# Shaping a Helical Minibinder Against a Fungal Protein

The starting design was a 75-residue minibinder that laid its second and third helices across a putative glyoxalase/bleomycin resistance protein/dioxygenase from Sordariomycetes. Every structure and outcome described here was computed, not measured in a laboratory.

Starting design: LEREVLETVERVEEAIEERGYDVDPNIREYLNVIRDAAGFLKEAKLEKDKLLFIDTIMTLLEDLEEAIEEFEASQ

Target: MATDASIEKVLSPAALAHVVLQTSQYEPMVAFHKAFLGAHATFENASLSFLTYDEEHHRVAILQVPSTKTKDPVSASMAHMAFSFNSLKDLLQAYLQREARGIAPIWTFNHGPTTSMYYQDPDGNKTETQVDNFETVD

Structure prediction before any mutation:
């Protein structure tokens, strides 16, 4: 017979589909996230942009809401989003490509097997790119 | 500082090869990643980029030392 369904954990989702960033700075926010992620829009109009670097999925959406206030750094919020690269080589190449576009990290961090670079978008949201230096099969 | 770091990478690679430690897959992967970072350091033009790549290489060299100690302990 089946197990008692009242004590089974809730089924987990298959994936994080996307994140939506609400902003009053639509054009700079779209431009930043396109450059930062090497992304393109799968849908875009004057108030909404769906950005991806994977043609089958959305990753980041930018939503224009003109009444959006500037970020308050001492209010509760999502602390940062993090994106992984497959290798240190790719992470360092993206760092140089971002720098060439005027996008520089606010922090860089090497700790144990991890290299992380933190950036800030025009609204002050923190975004991270990272690699675990030794994501071996074992 | 850059020259000293790159010379250190070369000496470490040579020492590992002479001792045959690169048969260990973890040690081999550290060497590959360090070599990639050294390539970025050699091509860097901006001082801030050089300092970032130096910090990356030095951290990896510390991790490699730990991997070598673990390999030696397993022999």
């Amino acid at each position: 017979m089946a197990t008692d369904a009242s004590i089974e954990k809730v089924l987990s989702p298959a994936a994080l589909a996307h994140v939506v960033l609400q902003t009053s700075q639509y054009e700079p926010m779209v431009a930043f996230h396109k450059a930062f992620l090497g992304a393109h829009a799968t849908f875009e109009n004057a108030s909404l942009s769906f950005l991806t670097y994977d043609e089958e999925h959305h990753r980041v959406a930018i939503l224009q809401v003109p009444s959006t206030k500037t970020k308050d750094p001492v209010s509760a919020s999502m602390a940062h989003m993090a994106f992984s690269f497959n290798s240190l080589k790719d992470l360092l190449q993206a760092y140089l490509q971002r720098e060439a576009r005027g996008i520089a990290p606010i922090w860089t961090f090497n700790h144990g097997p991890t290299t992380s670079m933190y950036y800030q978008d025009p609204d002050g949201n923190k975004t991270e790119t990272q690699v675990d230096n030794f994501e071996t099969v074992d | 500082l850059e020259r000293e770091v790159l010379e250190t990478v070369e000496r470490v690679e040579e020492a590992i090869e002479e001792r045959g430690y690169d048969v260990d897959p973890n040690i081999r992967e550290y060497l590959n990643v360090i070599r990639d970072a050294a390539g970025f350091l050699k091509e860097a033009k901006l001082e801030k980029d050089k300092l970032l790549f130096i910090d990356t290489i030095m951290t990896l060299l510390e991790d490699l030392e730990e991997a070598i100690e673990e390999f030696e302990a397993s022999q």

At the centre, binder Phe40 and Phe53 covered a helical patch around target Leu92 and Leu96. Nearby, binder Thr56 touched target Leu88 and hydrogen-bonded to Asn110 on a target strand. On one flank, binder Lys48 formed a salt bridge with target Glu99. On the other, binder Glu29, Tyr30, Val33 and Leu60 gathered around Phe134 in a target loop.

Each step introduced mutations into the parent, the best design so far, and was judged against it.

## The helical patch and its flanks

Step 1. With p.Glu29His/p.Tyr30Leu/p.Phe53Leu/p.Leu60Arg present, the binder's hold was predicted to loosen greatly. No reliable pose emerged. Three neighbours of target Phe134 had changed, and binder position 53 had lost the ring that lay against target Leu92, Tyr95 and Leu96. Thinner packing or the new charge at binder position 60 may have contributed.

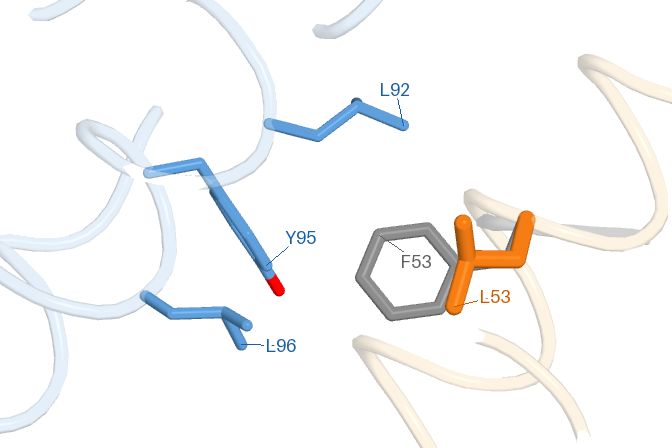
The p.Phe53Leu mutation, laid onto the parent's pose, with the old side chain gray, the new one orange, and target Leu92, Tyr95 and Leu96 blue. In every panel, a dashed line is a polar contact in that particular model; the description keeps to bonds found in a majority of the models.

Step 2. For p.Asn26Asp/p.Val33Met/p.Asp36Ile/p.Phe40Lys, predicted binding deteriorated sharply, and the binder could not be placed with confidence. In the parent, binder Asp36 and Phe40 both touched target Lys89. Replacing the acid with a hydrocarbon and the ring with a positive charge plausibly spoiled both electrostatics and packing.

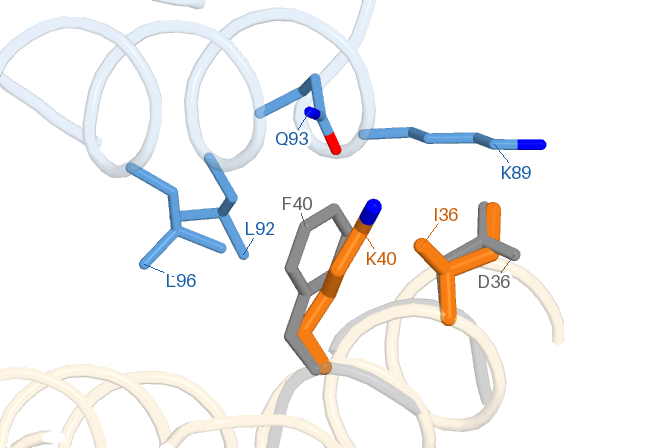
The p.Phe40Lys/p.Asp36Ile mutations, laid onto the parent's pose beside target Lys89, Leu92, Gln93 and Leu96.

Step 3. The p.Phe40Thr/p.Leu60Ile variant was expected to bind far more weakly than the parent, and its position was uncertain. Binder Phe40 had spanned target Lys89, Leu92, Gln93 and Leu96, a surface probably too broad for threonine, although the change at binder position 60 could also have mattered.

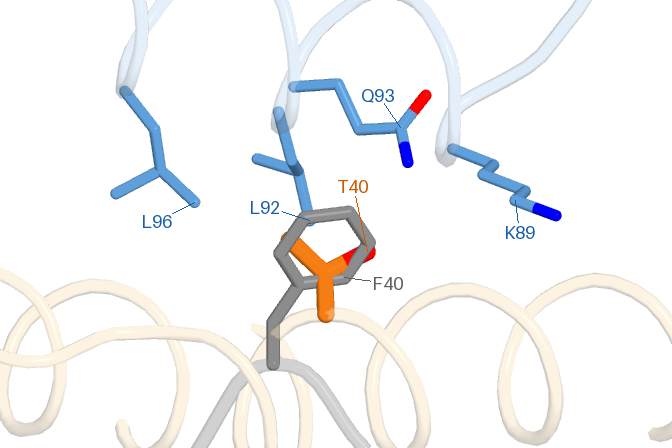
The p.Phe40Thr mutation beside target Lys89, Leu92, Gln93 and Leu96.

Step 4. The p.Tyr30Met/p.Val33Ser/p.Phe53Tyr/p.Asp63Thr combination was likely a major setback, yielding no dependable complex. Serine offered less nonpolar surface to target Leu88 and Phe134, while tyrosine brought a hydroxyl to the largely hydrophobic patch. Neither effect was isolated.

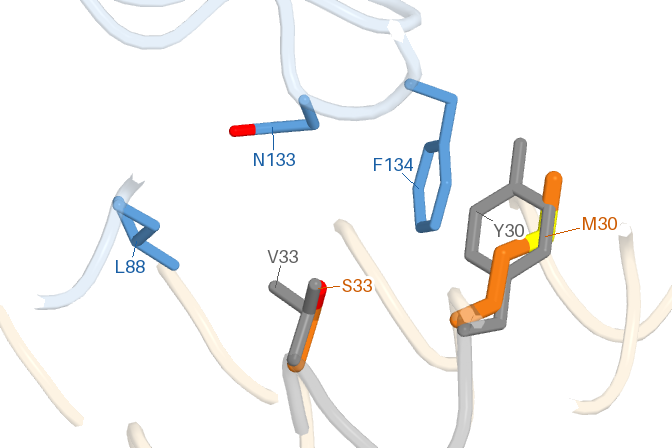
The p.Val33Ser/p.Tyr30Met mutations, laid onto the parent's pose near target Leu88, Asn133 and Phe134.

## The strand surface and the nearby rim

Step 5. The p.Glu29His/p.Tyr30Val/p.Asp36Glu/p.Thr56Tyr variant, modelled with the target, was seemingly a much weaker binder and lacked a settled pose. Tyrosine may have been too large for the space that binder Thr56 had occupied beside target Leu88 and Asn110, though the accompanying mutations clouded that reading.

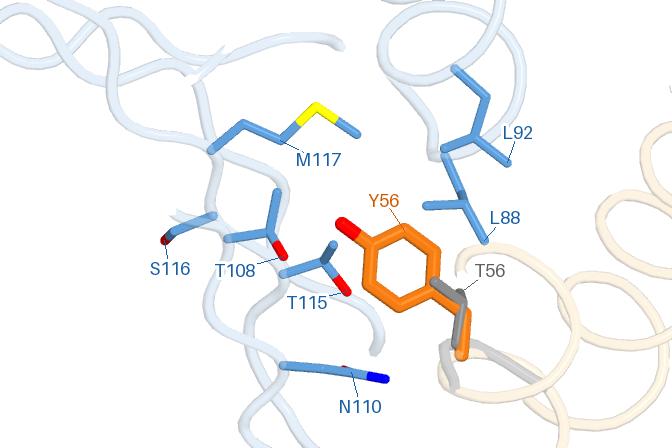
The p.Thr56Tyr mutation among target Leu88, Leu92, Asn110, Thr115 and Met117.

Step 6. The binder bearing p.Lys48Leu/p.Leu52Met was predicted to stick far worse than the parent, with no trustworthy placement. Leucine could not preserve the salt bridge to target Glu99, and flexible methionine may have fitted less snugly against target Tyr95 and Thr108.

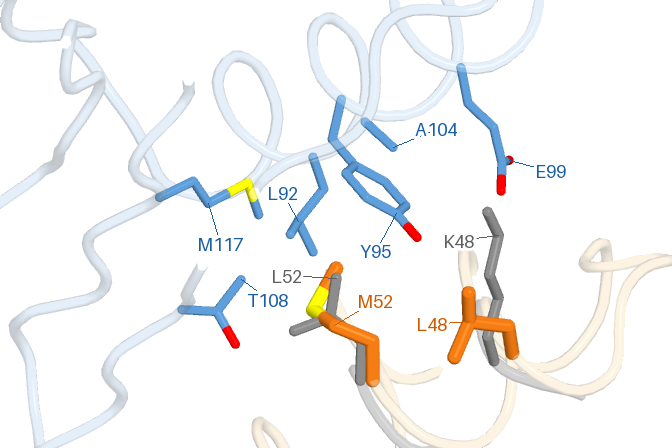
The p.Leu52Met/p.Lys48Leu mutations near target Tyr95, Glu99 and Thr108.

Step 7. With p.Asn26Asp/p.Thr56Val present, the binder's hold was predicted to stay about the same, and the parent was retained. Binder Val56 gave up the hydrogen bond to target Asn110 and only grazed that residue and Leu88. However, binder Asp26 reached target Thr136, and binder Thr59 gained contact with target His111, perhaps offsetting the loss. The hydrogen bond therefore appeared dispensable.

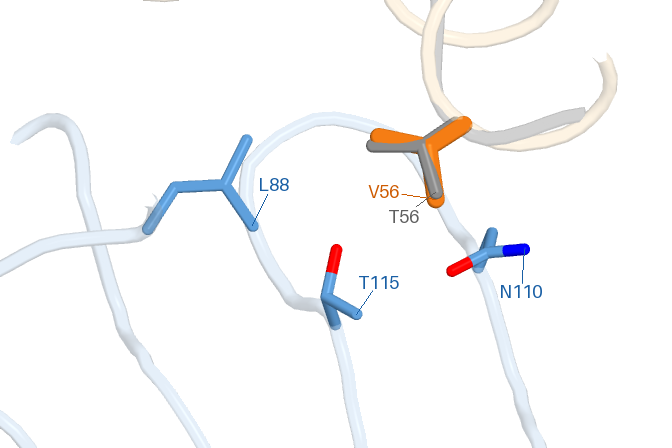
The p.Thr56Val mutation beside target Leu88, Asn110 and Thr115.

Step 8. For p.Asn26Tyr/p.Tyr30Val/p.Phe53Leu/p.Thr56Leu, computed binding deteriorated severely. Rings that had touched target Phe134 and the helical patch were removed together, which may have cost packing. Without a credible pose, the fit of binder Leu56 could not be judged.

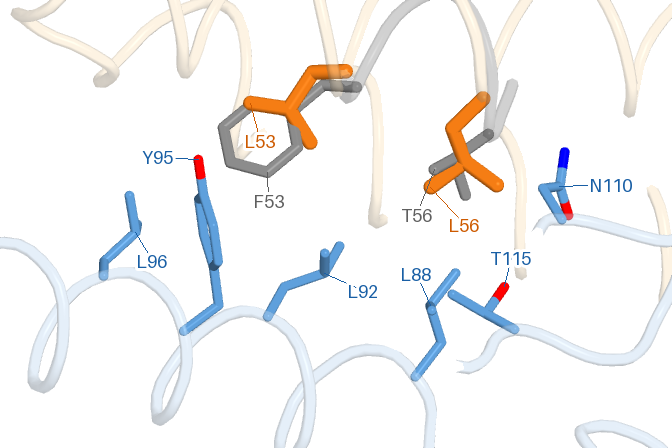
The p.Thr56Leu/p.Phe53Leu mutations near target Leu88, Leu92, Tyr95, Leu96 and Asn110.

Step 9. The p.Asn26Tyr/p.Thr56Trp variant was expected to show much weaker binding, and its docking remained unresolved. Binder Asn26 had made no steady contact, so suspicion fell mainly on tryptophan crowding target Leu88 and Asn110, although the added tyrosine could not be excluded.

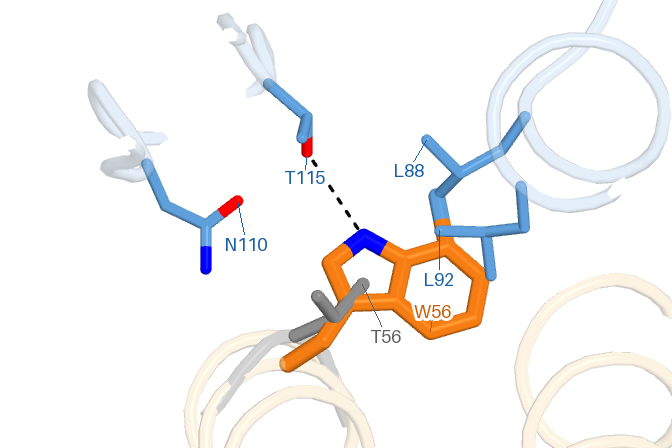
The p.Thr56Trp mutation beside target Leu88, Leu92, Asn110 and Thr115.

## The target's Gly112 loop and the central contacts

Step 10. The p.Val33Asn/p.Asp63Asn pair was likely an improvement, and this variant became the parent. Binder Asp63 had merely rested against target Gly112, whereas Asn63 also hydrogen-bonded to its backbone. An amide can donate a hydrogen bond where a carboxylate cannot, which may explain the gain, though the two mutations were not separated. Binder Asn33 kept contact with target Leu88 but left Phe134. Packing also lapsed between binder Leu60 and target Phe134, and between binder Lys48 and target Glu99.

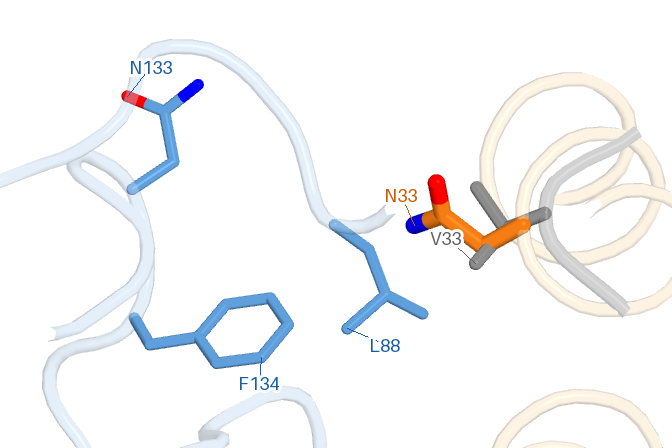
The p.Val33Asn mutation near target Leu88, Asn133 and Phe134.

Step 11. The p.Phe40Val/p.Thr59Ala variant, modelled in the complex, was seemingly a weaker binder. Binder Val40 still touched target Lys89 and Leu92 but fell short of Gln93 and Leu96. Binder Ala59 left target Gly112 and scarcely met Asn110, while binder Thr56 lost target Leu88. A new contact between binder Asp49 and target Leu96 apparently did not compensate for the shorter side chains.

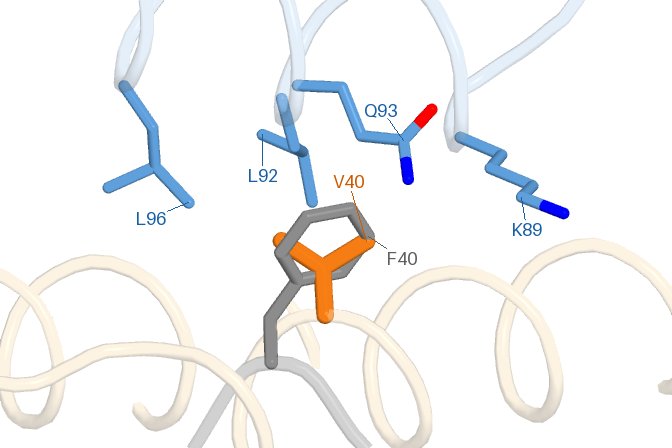
The p.Phe40Val mutation beside target Lys89, Leu92, Gln93 and Leu96.

Step 12. The binder bearing p.Ala37Tyr/p.Phe53Leu/p.Asp55Gln/p.Thr56Asn was predicted to adhere far worse than the parent, and no convincing arrangement was found. The mutations added bulk near target Leu92, removed a central ring and altered both side chains hydrogen-bonded to target Asn110. Any of these could have been responsible.

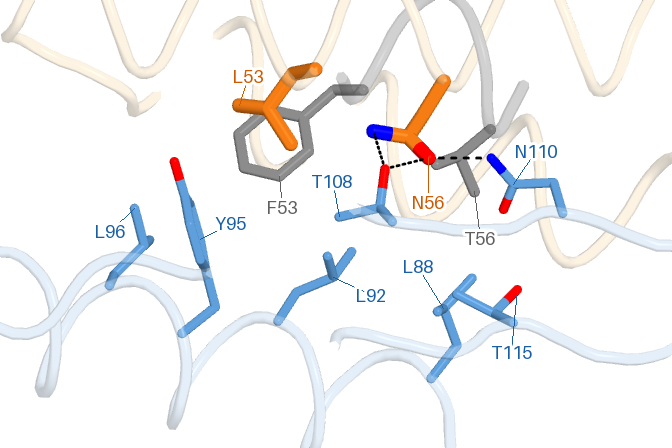
The p.Thr56Asn/p.Phe53Leu mutations near target Leu88, Leu92, Tyr95, Leu96 and Asn110.

Step 13. With p.Asp55Asn/p.Thr56Ala present, the modelled hold loosened greatly. The binder adopted a different pose, in which its Asn55 had no steady partner and its Ala56 lay against target Phe50 and Leu63. Losing the hydrogen bonds to target Asn110 along with packing against Leu88 may have left the original site poorly anchored.

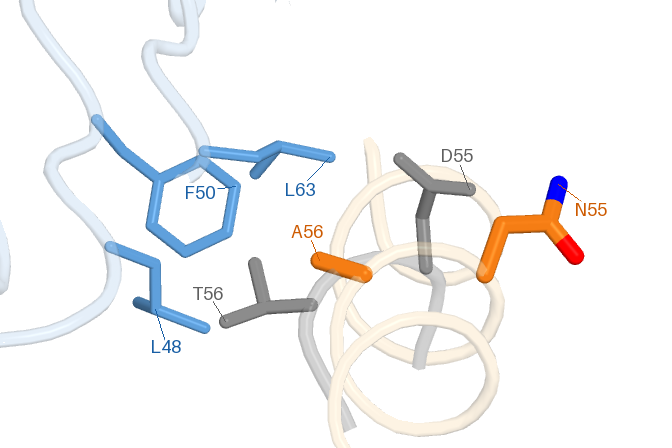
The p.Thr56Ala/p.Asp55Asn mutations near target Leu48, Phe50 and Leu63, with the parent laid onto the new pose.

Step 14. For p.Asp36Thr/p.Asn63Arg, predicted binding fell steeply, leaving the pose in doubt. Arginine was perhaps too long to reproduce the bond from binder Asn63 to the backbone of target Gly112, and threonine removed a negative charge beside target Lys89.

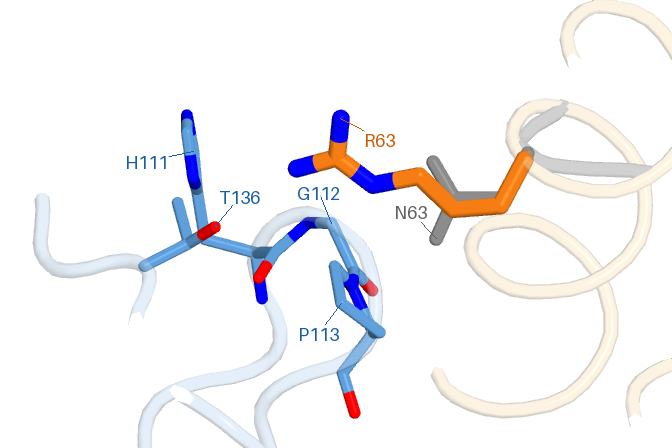
The p.Asn63Arg mutation, laid onto the parent's pose near target His111, Gly112, Pro113 and Thr136.

## The target's Phe134 loop and adjoining surfaces

Step 15. The p.Glu29Arg/p.Tyr30Leu/p.Thr56Ile/p.Glu70Ala variant was expected to bind more strongly and became the parent. Binder Glu29 had only brushed target Asn133. Its replacement, arginine, formed a salt bridge with target Glu135, hydrogen-bonded to the Asp132 backbone and lay against Phe134. Binder Leu30 met target Asn133 and Phe134, whereas the tyrosine had touched Pro113. Binder Pro25 and Asn26 also engaged the Phe134 loop, the latter bonding to the backbone of target Glu135.

Binder Ile56 traded a hydrogen bond for packing against target Leu88, Asn110 and Thr115, plausibly filling space that valine had left empty. Binder Ala70, like the glutamate before it, made no steady contact, and binder Asn63 lost its packing against target Gly112. The gain could be assigned only to the whole set.

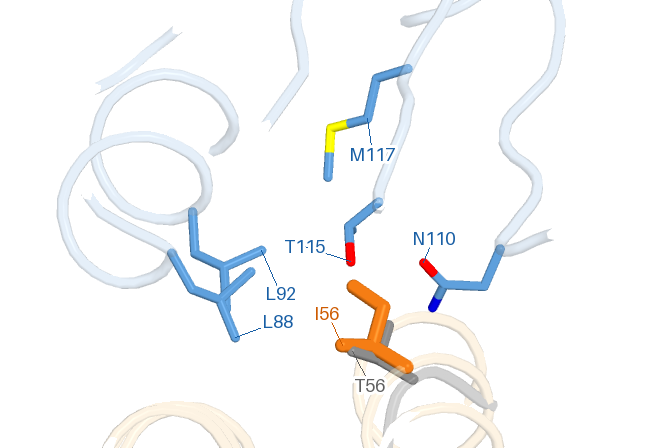
The p.Thr56Ile mutation among target Leu88, Leu92, Asn110, Thr115 and Met117.

Step 16. The p.Leu30Phe/p.Asp49Met pair was likely a setback. Binder Phe30 kept target Phe134 but lost Asn133, binder Pro25 left target Glu135, and binder Asn26 lost its bonds to the backbone of target Glu135 and Thr136. Binder Met49 removed a like-charge pairing with target Glu99 and touched Tyr95, Leu96 and Glu99, but surrendered the hydrogen bond to Tyr95. The lost polar contacts may have outweighed the added packing.

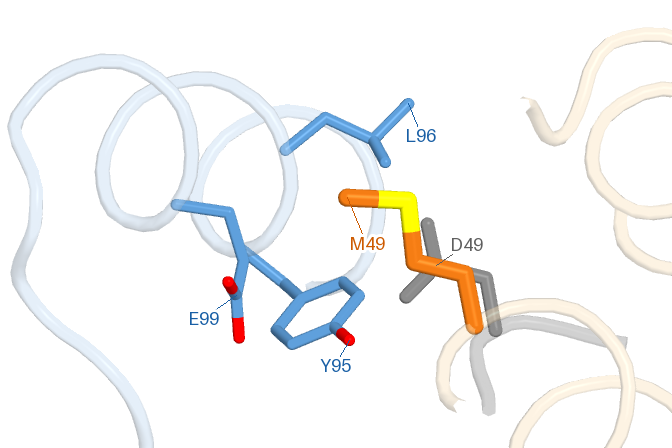
The p.Asp49Met mutation beside target Tyr95, Leu96 and Glu99.

Step 17. The p.Leu30Thr/p.Ile56Thr variant, as modelled, seemed a weaker binder. Binder Thr56 recovered its hydrogen bond to target Asn110 but no longer reached Thr115. Binder Thr30 found no steady partner, and binder Pro25 and Asn26 again lost loop contacts. Together with step 16, this suggested that binder Leu30 helped seat its neighbours against the loop.

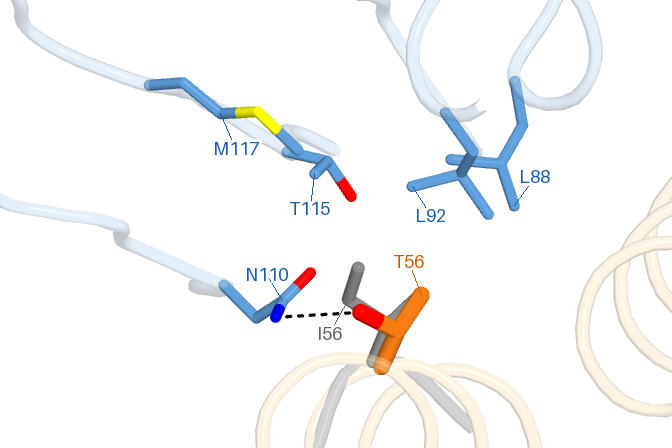
The p.Ile56Thr mutation among target Leu88, Leu92, Asn110, Thr115 and Met117.

Step 18. The binder bearing p.Asn26Tyr/p.Leu30His/p.Asp36Lys/p.Phe40His was predicted to stick far worse and could not be reliably positioned. It lacked the amide that had bonded to target Glu135 and Thr136, carried a like charge near target Lys89, and had polar histidines in place of two hydrophobic residues. Each was a plausible liability.

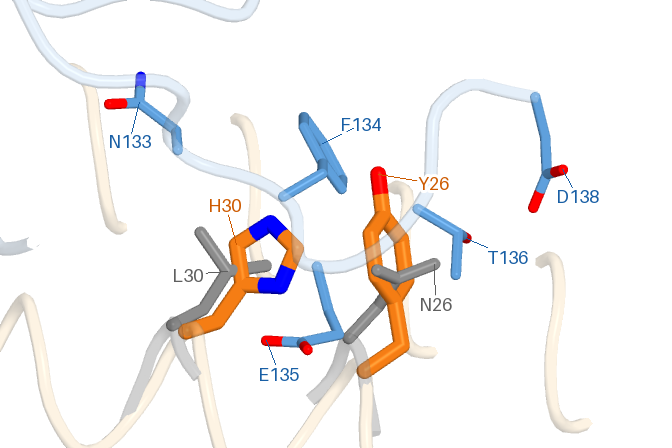
The p.Asn26Tyr/p.Leu30His mutations, laid onto the parent's pose near target Asn133, Phe134, Glu135 and Thr136.

## The whole interface

The best design came from step 15 and carried p.Glu29Arg/p.Tyr30Leu/p.Val33Asn/p.Thr56Ile/p.Asp63Asn/p.Glu70Ala. It was predicted to bind far better than the starting design, with a confidently modelled interface.

Final design: LEREVLETVERVEEAIEERGYDVDPNIRRLLNNIRDAAGFLKEAKLEKDKLLFIDIIMTLLENLEEAIEAFEASQ

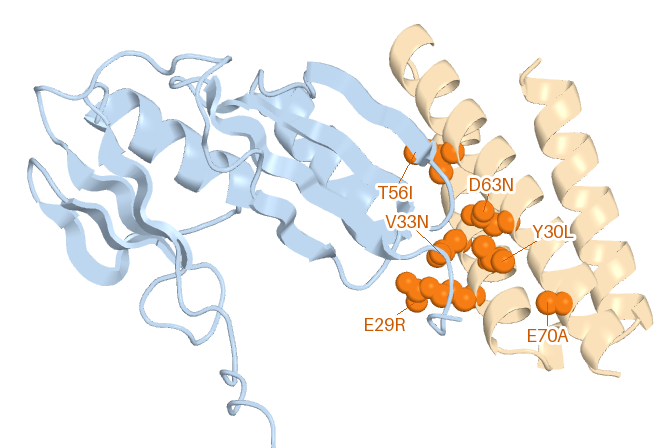
The final complex, with the target pale blue, the binder pale orange and the side chains that differ from the start as orange spheres.

The predictions favored a hydrophobic centre, with phenylalanines at binder positions 40 and 53 over target Leu92 and Leu96, leucine at binder position 52, and a medium, branched residue such as isoleucine at 56. At the target loops, they favored binder Asn26 and Asn63 for backbone hydrogen bonds, Arg29 opposite target Glu135, and Leu30 against target Asn133 and Phe134. Along the rim, they favored keeping binder Asp36, Lys48 and Asp49 beside target Lys89, Glu99 and Tyr95, respectively.

They disfavored variants that replaced either central phenylalanine, put a large aromatic residue or alanine at binder position 56, or brought positive charge near target Lys89. Because every step combined mutations, these preferences remained inferences about residues acting together.